A glutamate on one of the target's helices stood out at this site, a negative charge set beside a stretch of valine and leucine side chains. The target was a STAS domain-containing protein from Pseudoalteromonas, possibly a single domain of it, and the binder was a 112-residue nanobody. All structures and binding effects reported here were computed, and none was measured.

Target sequence: MIGHGKISCTWQSNILHLNVFGPFNVIGVKSAFEELKKQATICSQDTWYRIDVIDEQTLGCPEVMKIIGQTYVWSLENNCQMIAIVCANRVQLSLLNAFIEKSGLNIRAFTNQEEAIATLHNLSTQRG

Starting nanobody: EVQLVESGGGLVQAGGSLRLSCVASGIFSLMLQLAWYRQPPGNERDWVATILLKRAEYADSVKGRFTVSRDNAKNTLYLQMNSLEPEDTATYYCWDKFDDIWGQGTLVTVSS

Residues were numbered sequentially along each chain, not by an antibody scheme. The glutamate, target Glu77, formed a salt bridge with framework Arg70 of the binder and hydrogen bonds with its Asn72 and Lys54. Binder Leu30, Leu32, Leu53 and Phe98 supplied most of the packing. Each design was built on the current lead, initially this starting nanobody, and compared with it.

D99L ranked lower and was dropped. Binder Asp99, in CDR3, had formed a salt bridge with target Lys66, and the variant could not be placed reliably on the target. Leucine has no charge to offer a lysine, which may explain the loss.

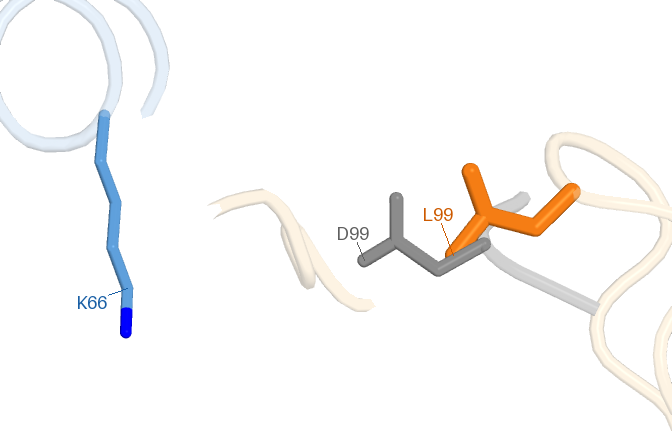
D99L beside target Lys66, with the old side chain in gray, the new one in orange and target residues in blue. These views use one predicted model apiece and draw its polar contacts as dashes; only those that persist from model to model count as bonds in the text.

With S29T+L32H+L53F+F98Q, computed binding went down, and the lead was unchanged. Binder Leu32 had rested on target Ser103 and Leu105, Leu53 on Glu77 and Leu105, and Phe98 on Phe99, Lys102 and Ser103; Ser29 only grazed Gln70. No dependable pose emerged. Polar groups at 32 and 98 may have suited this largely nonpolar patch poorly, but no replacement was isolated.

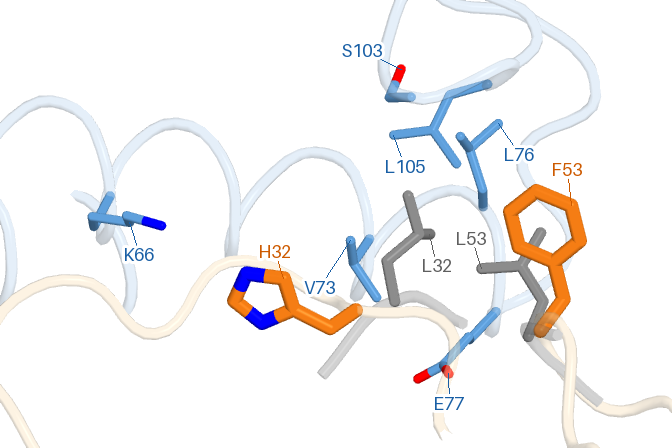
L53F and L32H, overlaid on the earlier design's pose, with target Lys66, Val73, Leu76, Glu77, Ser103 and Leu105.

F28L+S29T+L30H+L53R also ranked below the lead and left the binding mode uncertain. Binder Phe28 and Ser29, in CDR1, had made only marginal contact, whereas Leu30 had lain against target Gly69, Gln70 and Phe99. Exchanging both Leu30 and Leu53 for polar residues was a plausible, though unproven, cause.

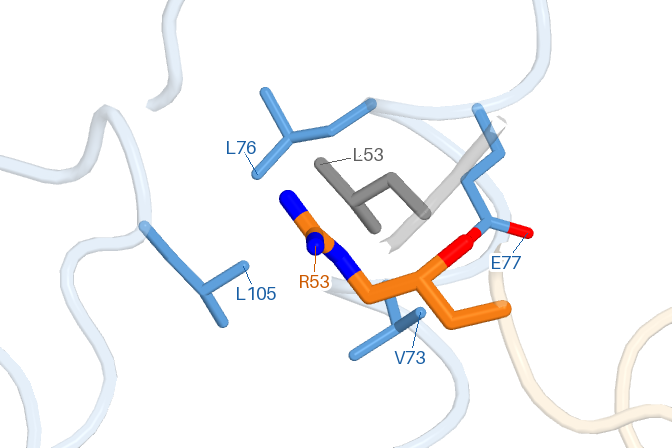
L53R with target Val73, Leu76, Glu77 and Leu105.

F28Y+S29I+L30G+L32M lowered computed binding and was discarded. This remodelling of CDR1 yielded no trustworthy complex. Glycine removed the binder side chain that had covered target Gly69 and Phe99, and it may have loosened the loop, but its effect could not be separated from the others.

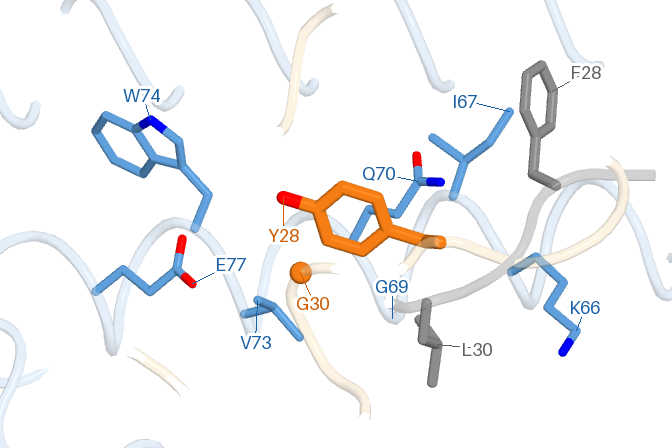
F28Y and L30G, superimposed on the earlier design's pose, with target Lys66, Ile67, Gly69, Gln70, Val73, Trp74 and Glu77.

The design L30F+L53Y+K54I+F98L ranked lower, so the starting nanobody remained the lead. It put rings in place of two interface leucines, shrank binder Phe98 and replaced Lys54, which had hydrogen-bonded to the backbone of target Glu77. Its position on the target was unresolved, so any of these could have been responsible.

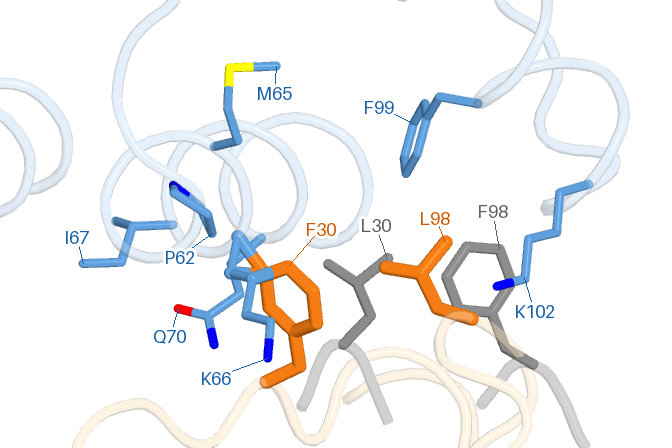
L30F and F98L with target Pro62, Met65, Lys66, Ile67, Gln70, Phe99 and Lys102.

L52F raised computed binding and became the current lead. Binder Leu52, in CDR2, had made no consistent contact, whereas phenylalanine lay against Gly104 and Leu105 in a target loop. Glycine leaves the backbone exposed, and a broad, flat ring probably covered that surface while reaching the neighbouring leucine.

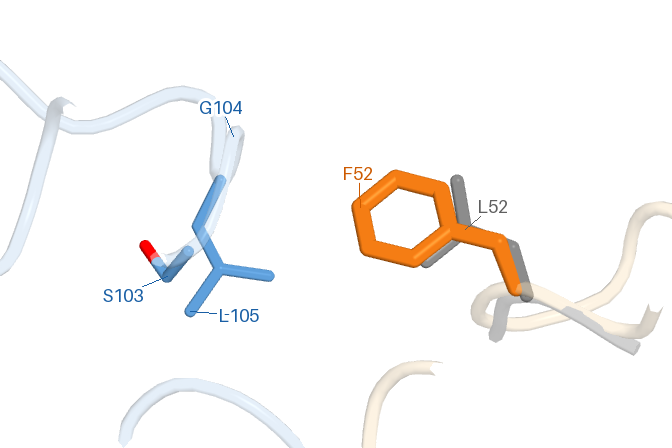
L52F with target Ser103, Gly104 and Leu105.

L30I left the ranking essentially unchanged and was not adopted. In the lead, binder Leu30 touched target Gly69 and Gln70; isoleucine kept Gly69 but exchanged Gln70 for Lys66 and Phe99. The two equally sized side chains apparently offered different packing of similar value.

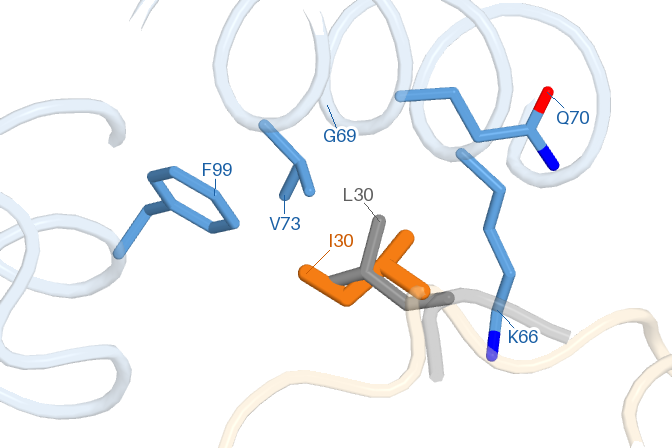
L30I with target Lys66, Gly69, Gln70, Val73 and Phe99.

With L53K, computed binding fell sharply, and leucine was retained. Binder Leu53 had packed against target Glu77 and Leu105, and the lysine variant had no well-defined pose. Although a nearby glutamate might seem to invite a positive charge, Glu77 was already paired with binder Arg70. The position more likely needed a nonpolar group against Leu105.

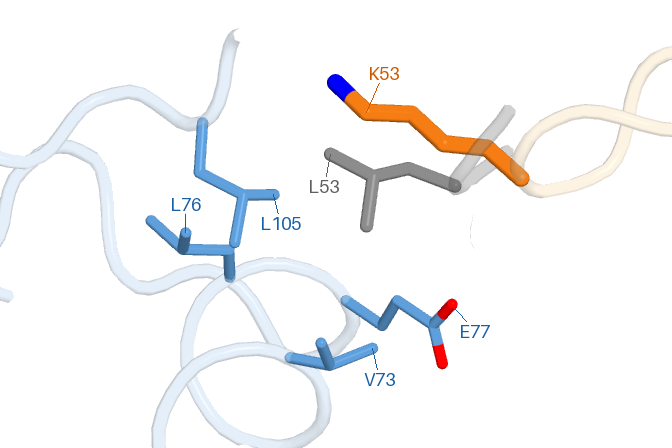
L53K with target Val73, Leu76, Glu77 and Leu105.

F52I ranked lower, leaving phenylalanine in place. The binder's ring had covered target Gly104 and Leu105, and with isoleucine the complex could not be modelled with confidence. Together with the earlier leucine, this suggested that hydrophobicity alone was insufficient here and that the ring's reach or flatness mattered.

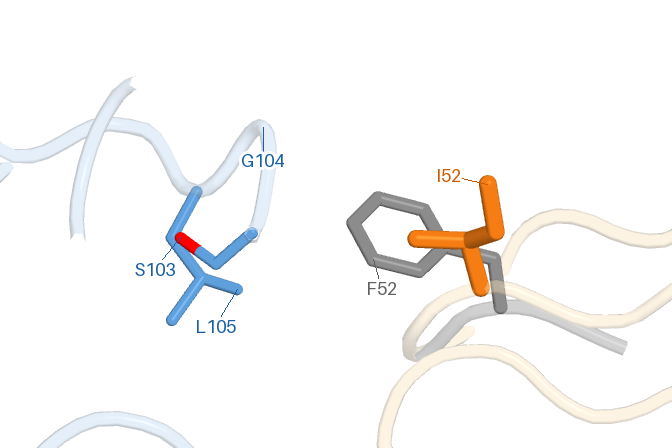
F52I with target Ser103, Gly104 and Leu105.

L32I ranked higher and was carried forward. Binder Ile32, in CDR1, preserved the leucine's contacts with target Ser103 and Leu105 and added Phe99. Elsewhere, binder Phe28 picked up target Pro62. Because the replacement changed shape without changing size, branching nearer the backbone probably gave a closer fit to this nonpolar patch.

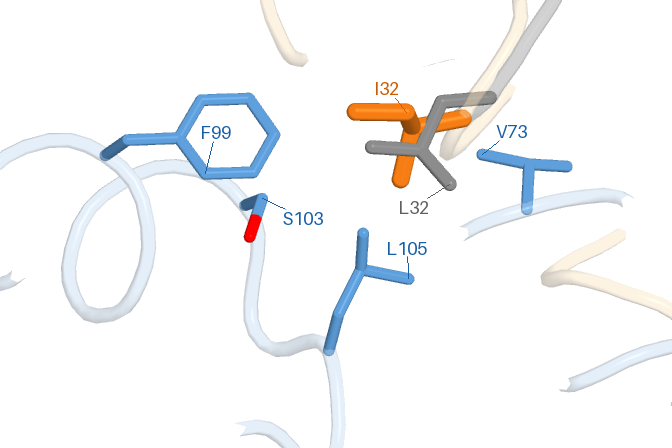
L32I with target Val73, Phe99, Ser103 and Leu105.

Computed binding went up with S29A+L30I+L53I+D99E, which became the current lead. Binder Ser29 had only brushed target Lys66 and Gln70, whereas Ala29 hydrogen-bonded to Gln70 through its backbone, as did binder Ile27. Ile53 added target Leu76 to the leucine's contacts with Val73, Glu77 and Leu105. Binder Asp99 no longer had a stable partner in the preceding lead, and the longer Glu99 restored the salt bridge to Lys66.

Ile30, meanwhile, kept target Lys66 and Gly69 but lost the contact with Phe99 that leucine had by then regained, and binder Phe28 shifted from target Pro62 to Ile67. Better packing, new hydrogen bonds and the charge pair could all have contributed, and the gain could not be assigned to one replacement.

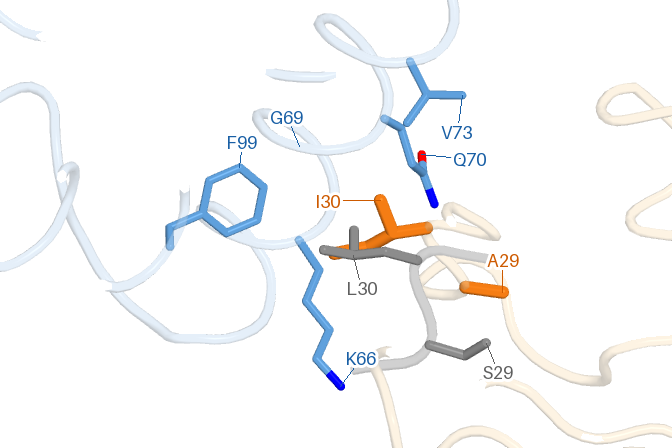
L30I and S29A with target Lys66, Gly69, Gln70, Val73 and Phe99.

I53Y ranked far lower and was rejected. Tyrosine still touched target Leu76 and Leu105 and formed a hydrogen bond to the backbone of Asn106, but it gave up Val73 and Glu77. Binder Ile30 also lost contact with target Gly69. The ring was probably too bulky for a space that suited isoleucine, and the new bond did not compensate.

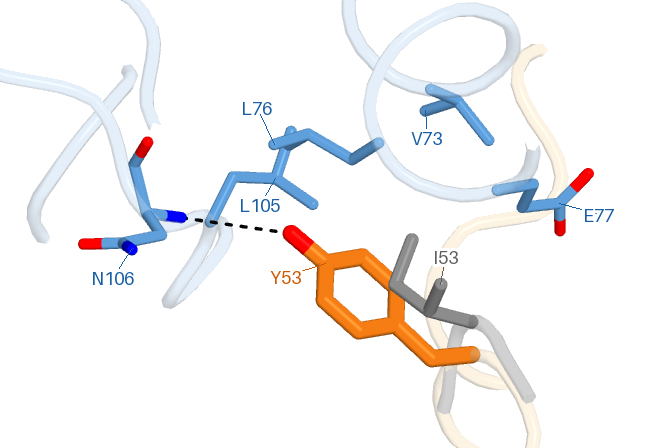
I53Y with target Val73, Leu76, Glu77, Leu105 and Asn106.

I27T made no appreciable difference to computed binding, and isoleucine stayed. The backbone of binder Ile27 had hydrogen-bonded to target Gln70, while threonine made no persistent contact. That bond therefore appeared to contribute little, at least with the rest of CDR1 intact.

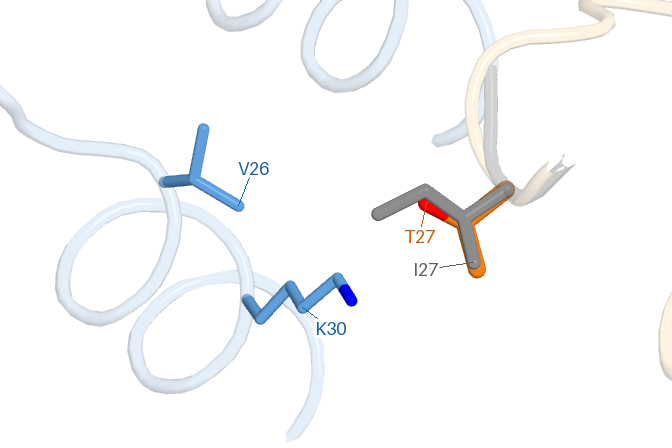
I27T with target Val26 and Lys30.

I30M moved the design up the ranking and into the lead. Binder Met30 retained the isoleucine's contacts with target Lys66 and Gly69 and extended to Phe99. Its long, unbranched chain could plausibly lie across the glycine and still reach the aromatic ring, a favorable partner for sulfur. Isoleucine had touched the same residues in an earlier design without benefit, so the quality of the fit probably mattered more than contact alone.

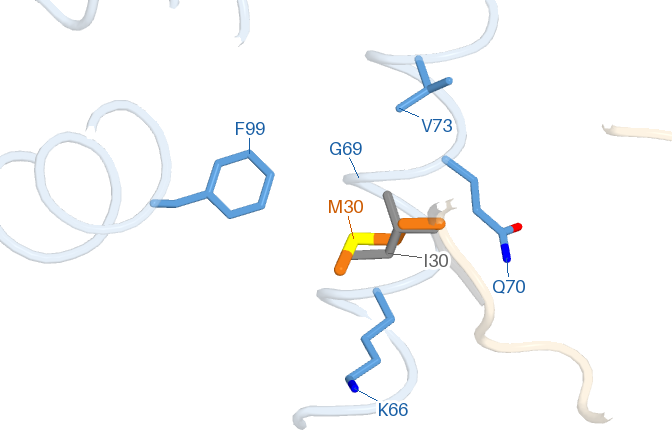
I30M with target Lys66, Gly69, Gln70, Val73 and Phe99.

M30L, a return to the starting residue, sent computed binding down, and methionine was kept. Leucine touched target Gly69 and Gln70 but not Lys66 or Phe99. Binder Ile32 also lost Phe99, and Ile27 lost its hydrogen bond to Gln70. These wider changes suggested that methionine helped to seat the whole loop in this design.

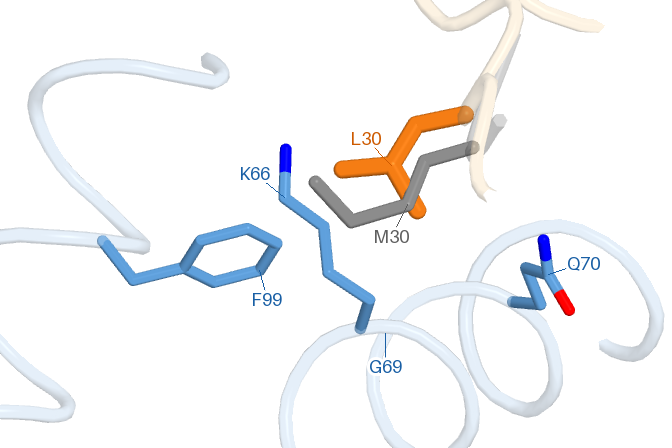
M30L with target Lys66, Gly69, Gln70 and Phe99.

A29G caused a large drop in computed binding and was not kept. The binder's backbone hydrogen bond to target Gln70 persisted, so the contacts did not explain the result. One possibility was that glycine's flexibility made the bound shape of CDR1 costlier to adopt.

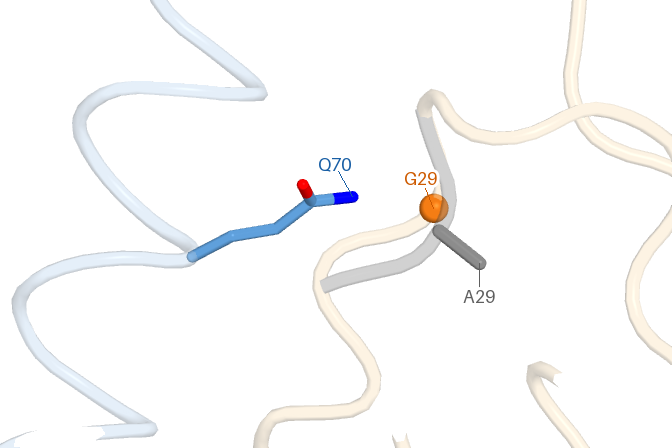
A29G with target Gln70.

The best design overall carried S29A+L30M+L32I+L52F+L53I+D99E. It ranked far higher than the starting nanobody, and its interface was predicted with confidence.

Final nanobody: EVQLVESGGGLVQAGGSLRLSCVASGIFAMMIQLAWYRQPPGNERDWVATIFIKRAEYADSVKGRFTVSRDNAKNTLYLQMNSLEPEDTATYYCWDKFEDIWGQGTLVTVSS

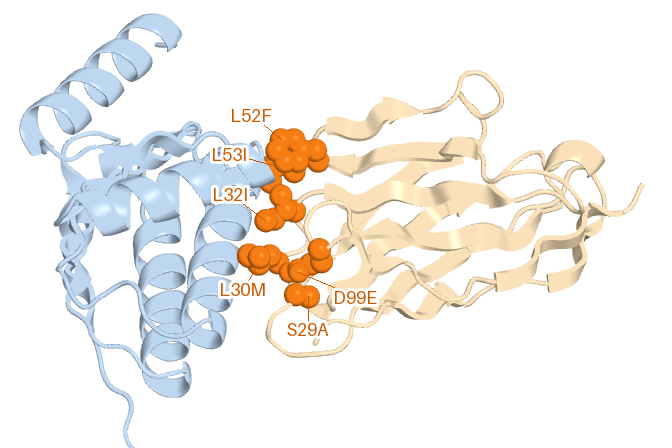
The whole final complex, with the target in pale blue, the binder in pale orange and side chains that differ from the start as orange spheres.

Overall, the predictions favored a binder that covered the target's nonpolar surface with carefully matched shapes. That meant flexible methionine at binder position 30 across target Lys66, Gly69 and Phe99, isoleucine at 32 against Phe99, Ser103 and Leu105, and an aromatic ring at 52 over Gly104 and Leu105. Position 53 suited a compact aliphatic side chain among target Val73, Leu76, Glu77 and Leu105. Binder Phe28, against target Glu63, Lys66 and Ile67, and Phe98, against Phe99, Lys102 and Ser103, completed the packing, although neither was varied alone.

Around this core, the favored design had an acidic residue at binder position 99 for target Lys66, Arg70 and Asn72 for target Glu77, and alanine at 29 with its backbone bonded to Gln70, while position 27 tolerated threonine. The predictions argued against lysine or tyrosine at 53, glycine at 29, an aliphatic residue in place of the ring at 52, a return to leucine at 30, and leucine in place of the acid at 99.